Biochemist: A leucine amid charged and polar helix residues marks the site on our target, a bacterial antibiotic biosynthesis monooxygenase.

The target sequence is: MLAVLFEVTVATPHRQRYLDLAALLRPQLDTIPGFISIKRFQSLTDSNRVLSLSWWENEHAISQWRQFEAHRMAQSEGKAQLFDGYRIHICEVVRQHEFQRSTRSEPAS

The starting nanobody, numbered sequentially along its chain, is: EVQLVESGGGQVETGGSLRLSCQASGSTFSIYTMAWFRQRPGKEREFVATIGPKGNYITYGSSVKGRFTISRDNAKSTVYLQMNSLKPEDTAVYYCYALSPSSESWGQGTQVTVSS

Predicted starting complex, target first:
């Protein structure tokens, strides 16, 4: 299982355009065998900084998506100016721990 | 290659409503993500709304959220945009857009004019 950490710095006038493109492309992710999930987070201290965290079964799936996404960005006039910069890390999970509070409704008896 | 034809544009007073339709043909409609874009006078084309192939992943542009509703009818190969509480700022040419992994298509556009 692989994580992709895509950190972008988006110029303020273009932040909404980036998010709109992401929304347009979101349904296409479901067509990529090996895609698991994606979420986006905004930096608490820099509103122009966004982290896209996605989970994948293998690198082949990641590569298919990156090629598709790059092509669409170029076609929307990749307005290279959507981003002031970005960084991508592709990470293997070394160890995982999880806690999730479930709604406790079991009888006390 | 899907062919897209918009209809339902026209002139309406501020606060009024319009419903745009986009009829698709020439390909299997149910595989496409459908979207509406608009181009306001003197502005770049901008995202309005999108809806996934199964009616899922509905998203709106911030300027129209709460006022516009996108929907689709796969049996009729049609996507709709219900526009309520229209403002003069909504005056634009509205374009239907279809996206699949292998192709994209644009409609010719329909004019919406909102008078004050």
């Amino acid at each position: 299982m692989l994580a992709v950490l895509f950190e972008v710095t988006v110029a303020t006038p273009h932040r909404q355009r980036y998010l709109d493109l992401a929304a347009l492309l979101r349904p296409q992710l479901d067509t990529i065998p090996g895609f698991i999930s994606i979420k986006r987070f905004q930096s608490l201290t820099d509103s122009n900084r966004v982290l896209s965290l996605s989970w994948w079964e293998n690198e082949h799936a990641i590569s298919q998506w990156r090629q598709f996404e790059a092509h669409r960005m170029a076609q929307s006039e990749g307005k290279a100016q959507l981003f002031d910069g970005y960084r991508i890390h592709i990470c293997e999970v070394v160890r995982q721990h999880e806690f999730q509070r479930s709604t406790r409704s079991e009888p006390a008896s | 290659e899907v062919q897209l034809v918009e209809s339902g544009g026209g002139q309406v007073e501020t606060g009024g409503s319009l419903r745009l339709s986009c009829q698709a043909s020439g390909s299997t409609f149910s595989i496409y993500t459908m979207a509406w874009f608009r181009q306001r006078p003197g502005k770049e084309r901008e995202f309005v709304a999108t809806i996934g192939p199964k009616g899922n992943y509905i998203t709106y542009g911030s300027s129209v959220k709460g006022r516009f509703t996108i929907s689709r009818d796969n049996a009729k190969s049609t996507v709709y945009l219900q526009m309520n509480s229209l403002k003069p700022e909504d005056t634009a040419v509205y374009y239907c857009y279809a996206l699949s992994p292998s192709s994209e298509s644009w409609g010719q556009g329909t004019q919406v004019t909102v008078s004050s």

How do they meet?

Structural biologist: That leucine is the target's Leu24, on a helical stretch with Asp20, Ala23, Arg26, Pro27, Gln28 and Asp30. The nanobody covers it with its three CDR loops and some framework, and CDR3 also reaches the target's Arg72. All structures and binding outcomes here are computed, with no affinity measurements behind them.

Biochemist: What does the swap E104D do in CDR3?

Structural biologist: Predicted affinity is essentially unchanged. The binder's Glu104 forms a salt bridge with the target's Arg72, and the shorter aspartate keeps it while also packing against that arginine. Either acid seems to serve, and the starting sequence remains the best design so far.

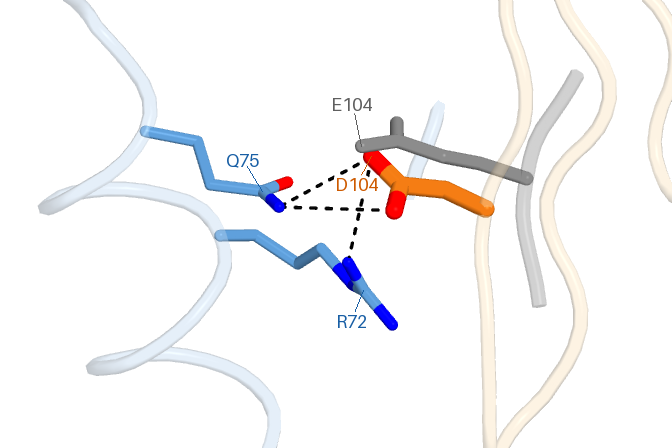
E104D beside the target's Arg72 and Gln75, with the old side chain gray, the new one orange and target residues blue. These views use one predicted model apiece and draw its polar contacts as dashes; the description keeps to bonds found in a majority of the models.

Biochemist: And Y57P, in CDR2?

Structural biologist: The modelled interaction gets weaker. Tyr57 hydrogen-bonds to the target's Arg26 and Asp30 and lies against both, as well as Pro27. Proline has neither the reach nor the hydroxyl for that job, and no reliable pose emerges.

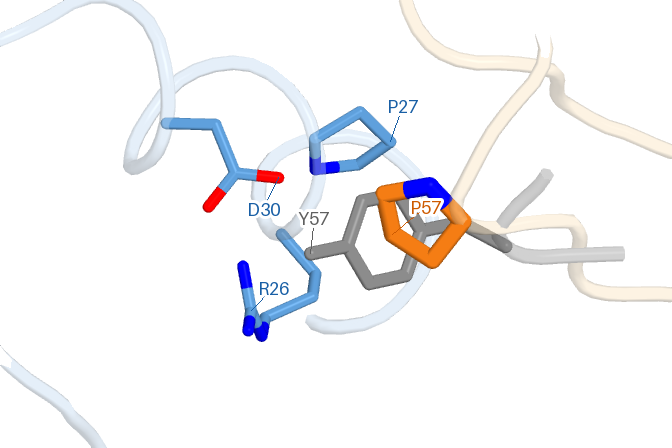
Y57P with the target's Arg26, Pro27 and Asp30.

Biochemist: How does Y97S fare in CDR3?

Structural biologist: It comes out behind in the prediction. The ring of Tyr97 rests on the target's Leu24, and serine is probably too small to cover that greasy side chain. The new pose is too uncertain to confirm this.

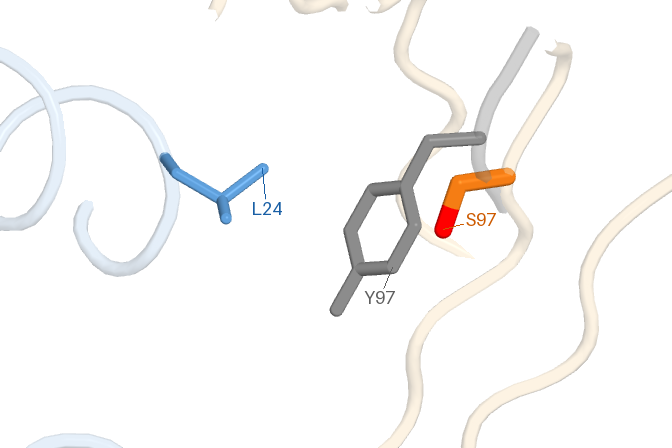
Y97S near the target's Leu24.

Biochemist: What about Y57D?

Structural biologist: Predicted affinity decreases. Aspartate still touches the target's Pro27, but it loses the tyrosine's hydrogen bonds and brings a negative charge close to Asp30, which likely repels it. The binder's Leu99 gains contact with the target's Phe68, apparently without making up the loss.

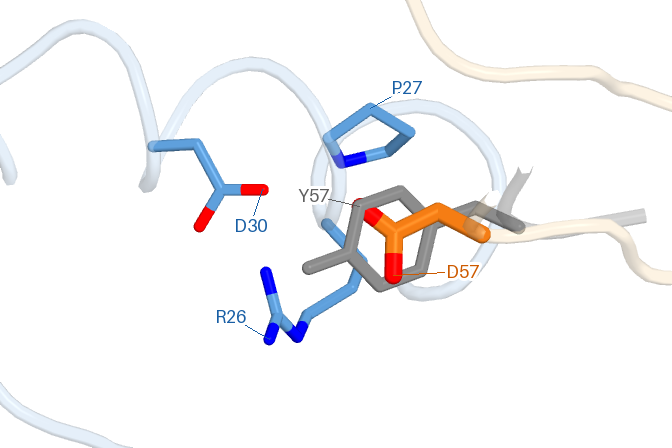
Y57D with the target's Arg26, Pro27 and Asp30.

Biochemist: What happens with L99F, in CDR3?

Structural biologist: This design falls behind in the prediction. Leu99 packs against the target's Leu24 and Arg72. Phenylalanine keeps Leu24, gives up Arg72, and adds Leu25, Gln28 and Phe68, with a backbone hydrogen bond to Gln28. The binder's Phe37 also meets Leu24. These added contacts don't explain the decline, though the larger ring may fit less comfortably.

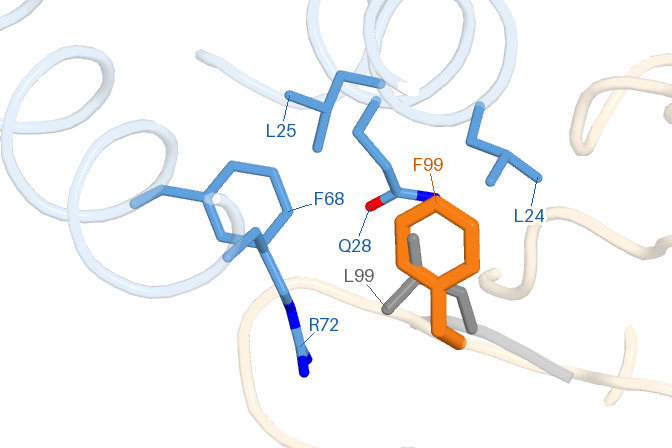
L99F among the target's Leu24, Leu25, Gln28, Phe68 and Arg72.

Biochemist: And T59L, in CDR2?

Structural biologist: The modelled interaction weakens. Thr59 sits against the target's little Ala23, where a longer leucine might crowd the helix. That is only a guess, since this design has no dependable pose.

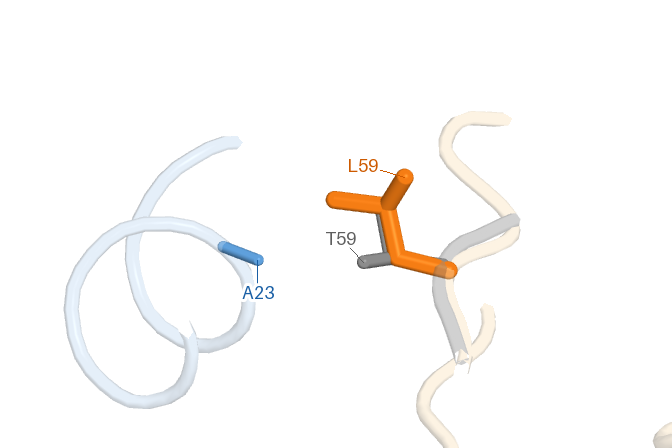
T59L beside the target's Ala23.

Biochemist: What does T33H do in CDR1?

Structural biologist: Predicted affinity decreases sharply. Thr33 nestles against the target's Pro27 and hydrogen-bonds to Gln28. Histidine can form hydrogen bonds too, but its ring is bulkier and holds its polar atoms elsewhere, so it plausibly cannot fit the same way. The prediction finds no convincing placement.

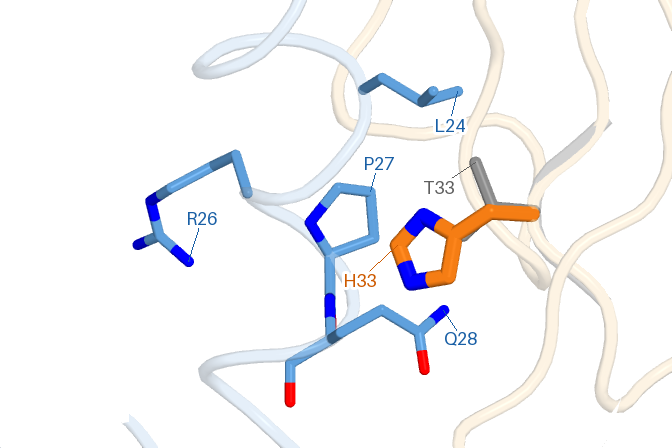
T33H, laid onto the earlier design's pose, with the target's Leu24, Arg26, Pro27 and Gln28.

Biochemist: How about L99S?

Structural biologist: It comes out far behind in the prediction. Serine removes most of the hydrocarbon that Leu99 lays against the target's Leu24 and Arg72, and the pose becomes uncertain. I infer that a small polar group leaves this hydrophobic spot poorly filled.

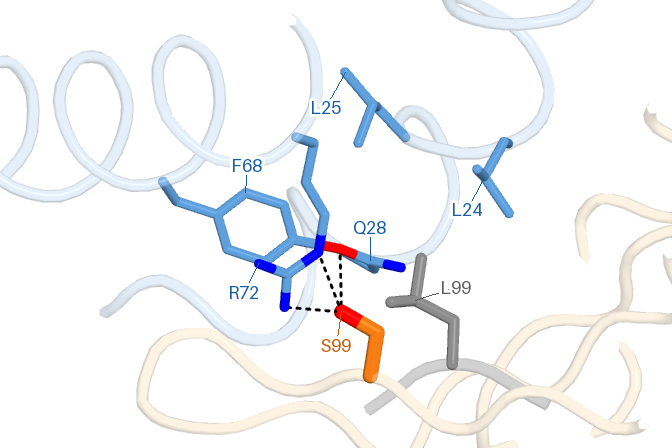
L99S among the target's Leu24, Leu25, Gln28, Phe68 and Arg72.

Biochemist: And Y57S?

Structural biologist: The modelled interaction gets weaker. Serine retains a hydrogen bond to the target's Asp30 and contact with Pro27, but loses Arg26 and the packing against Asp30. Together with proline and aspartate, this suggests that the site rewards tyrosine's combination of a broad ring and a far-reaching hydroxyl.

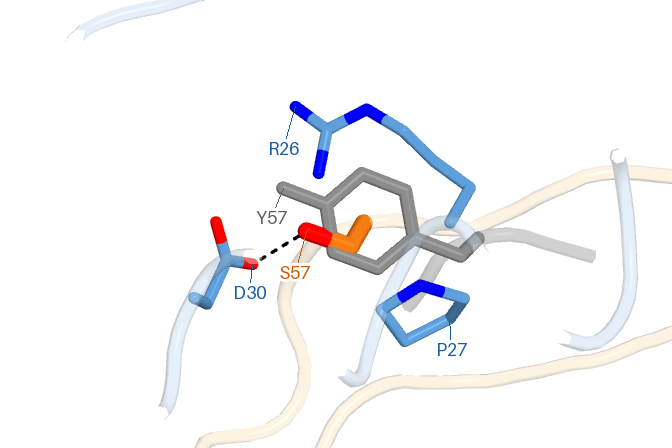
Y57S with the target's Arg26, Pro27 and Asp30.

Biochemist: What comes of S100Y, in CDR3?

Structural biologist: It finishes about level in the prediction. Ser100 only grazes the target's Gln28, Phe68 and Arg72, and tyrosine merely brushes the first two. The binder's Leu99 trades Arg72 for Phe68. The added ring seems to find little to hold, so the swap is not kept.

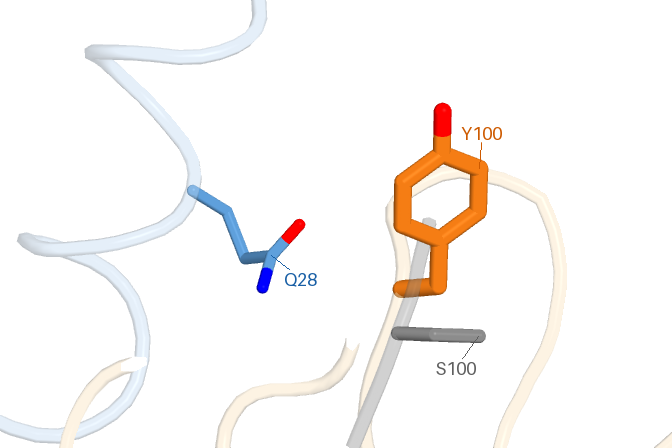
S100Y near the target's Gln28.

Biochemist: What about Y97R?

Structural biologist: Predicted affinity decreases. Arginine makes a hydrogen bond to the target's Ser76, but abandons the tyrosine's packing on Leu24 and puts a positive charge near Arg72. Lost packing and repulsion could both contribute.

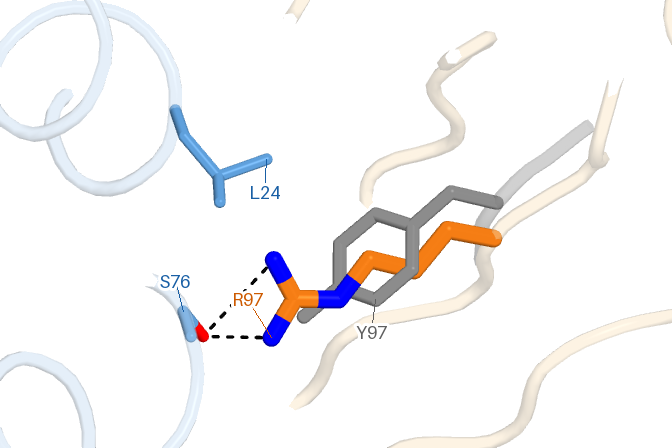
Y97R with the target's Leu24 and Ser76.

Biochemist: How does L99N do?

Structural biologist: The modelled interaction is weaker, and no trustworthy pose appears. Asparagine is close to leucine in size, but its polar amide is a poor partner for the target's Leu24. Taken with serine and phenylalanine, it suggests that both greasiness and shape matter here.

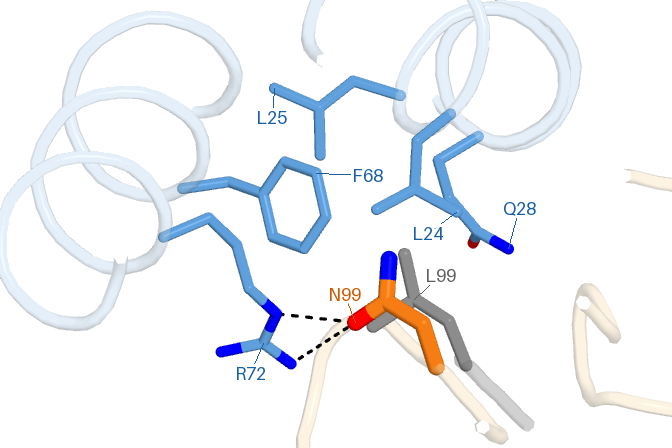
L99N among the target's Leu24, Leu25, Gln28, Phe68 and Arg72.

Biochemist: And S103R, in CDR3?

Structural biologist: Predicted affinity hardly moves. Ser103 just skims the target's Arg72, and the new arginine makes no lasting contact. Elsewhere, the binder's Tyr97 gains a hydrogen bond to Arg72, while Leu99 leaves it for Phe68. Position 103 looks peripheral, and the starting sequence is still the best design so far.

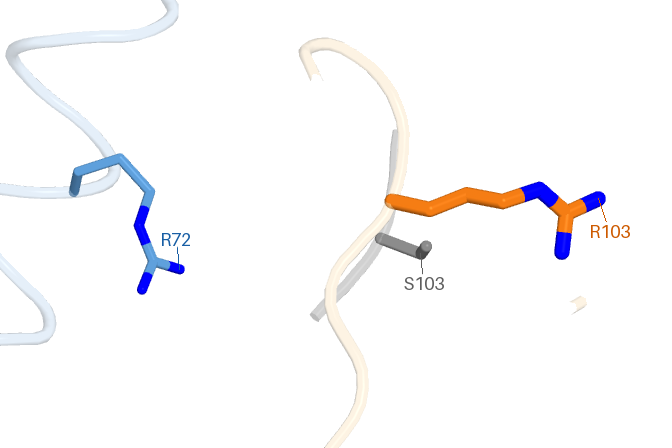
S103R near the target's Arg72.

Biochemist: What does T33V do?

Structural biologist: It comes out behind in the prediction. Valine has nearly threonine's shape, with a methyl in place of the hydroxyl, so it cannot make a side-chain hydrogen bond to the target's Gln28. The pose is unresolved, but this and histidine together point to a need for a small, well-placed polar group.

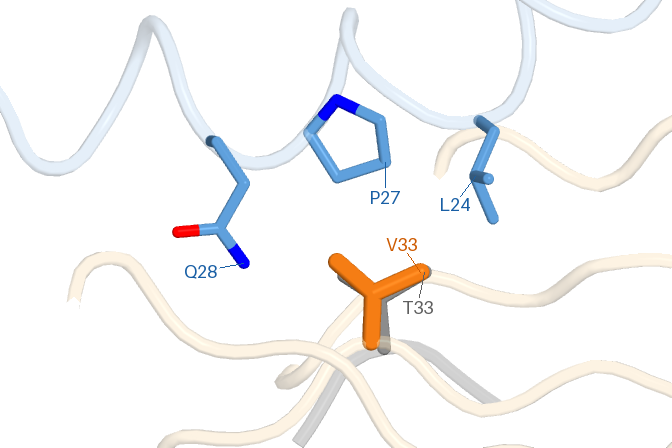
T33V with the target's Leu24, Pro27 and Gln28.

Biochemist: How about Y97N?

Structural biologist: Predicted affinity decreases, and the binder's placement is doubtful. Like serine and arginine, asparagine lacks the aromatic face that Tyr97 presents to the target's Leu24, which may be their shared shortcoming.

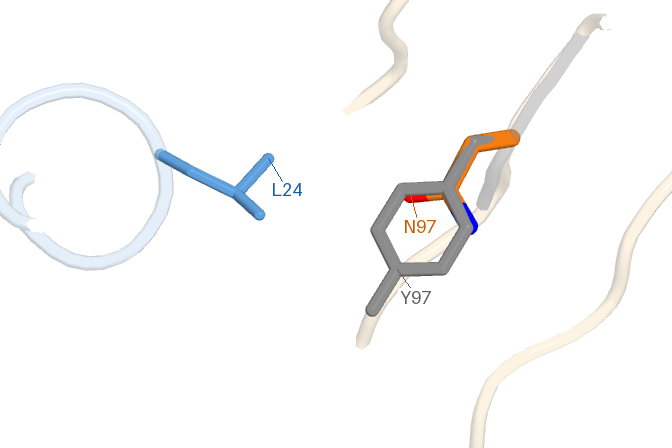
Y97N, laid onto the earlier design's pose, near the target's Leu24.

Biochemist: And T50V, in CDR2?

Structural biologist: The modelled interaction gets stronger. Thr50 packs against the target's Ala23 and Leu24 with no hydrogen bond to the target, and valine keeps only Leu24. A methyl probably suits that nonpolar neighbor better than a hydroxyl does, whereas the threonine at position 33 has a polar partner. The binder's Leu99 also shifts from Arg72 to Phe68, but it does so in designs that come out level too. T50V is carried forward as the best design so far.

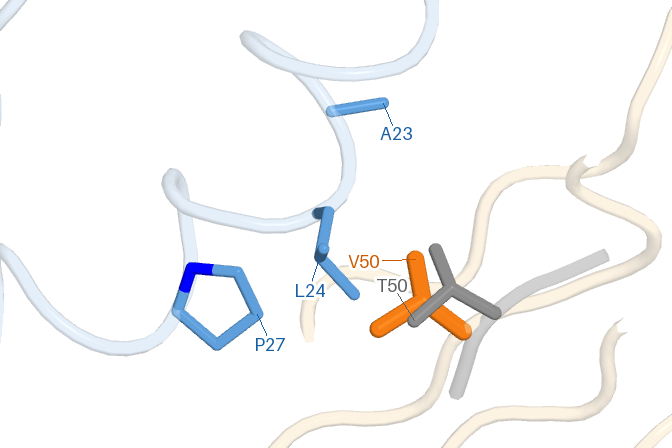
T50V with the target's Ala23, Leu24 and Pro27.

Biochemist: On that background, what does P101L do in CDR3?

Structural biologist: Predicted affinity increases. In the T50V design, Pro101 makes only glancing contact with the target's Gln28, Thr31 and Phe68. Leucine packs against Ile32 and Phe68, and its backbone hydrogen-bonds to Gln28. The binder's Ile31 gains a backbone hydrogen bond to Gln28 too, while Leu99 stops packing on it. Leucine offers both a longer hydrophobic side chain and the backbone NH that proline lacks, and either could help. This swap is kept.

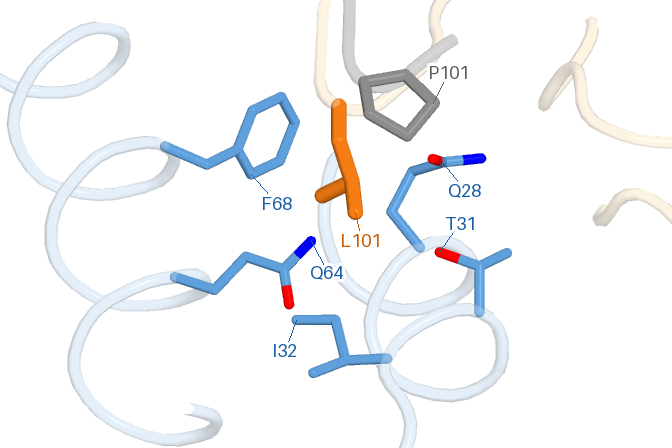
P101L among the target's Gln28, Thr31, Ile32, Gln64 and Phe68.

Biochemist: Which design is best overall?

Structural biologist: The one carrying T50V and P101L. It comes out far ahead of the start in the prediction, though confidence in its modelled interface is only moderate.

Its sequence is: EVQLVESGGGQVETGGSLRLSCQASGSTFSIYTMAWFRQRPGKEREFVAVIGPKGNYITYGSSVKGRFTISRDNAKSTVYLQMNSLKPEDTAVYYCYALSLSSESWGQGTQVTVSS

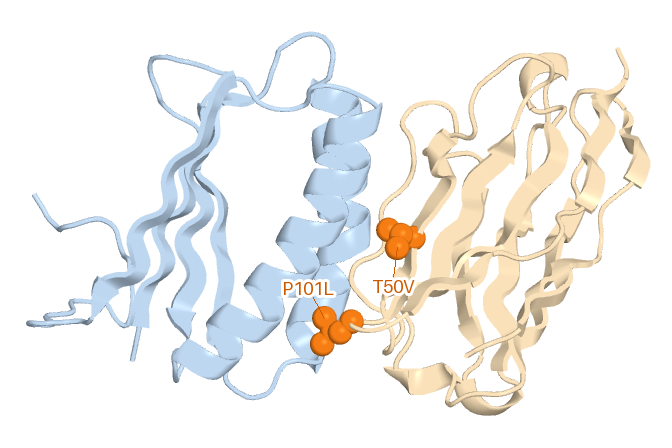
The whole final complex, with the target pale blue, the binder pale orange and the side chains that differ from the start as orange spheres.

Biochemist: So what does this target want from a binder?

Structural biologist: The predictions favor nonpolar cover for the target's Leu24, supplied by the binder's Val50, Tyr97 and Leu99 along with framework Phe37, and a leucine at 101 reaching the target's Ile32 and Phe68. They favor well-placed polar groups alongside: the binder's Thr33 and the backbone at 31, 99 and 101 for the target's Gln28, and Tyr57 for Arg26 and Asp30. Either acid at binder position 104 pairs with the target's Arg72, while 100 and 103 tolerate the larger residues tried.

They disfavor extra bulk at binder positions 33, 59 and 99, losing the hydroxyl at 33, giving up the tyrosine at 57 or 97, and polar side chains at 99. They also argue against an acid at 57 facing the target's Asp30, or an arginine at 97 facing its Arg72.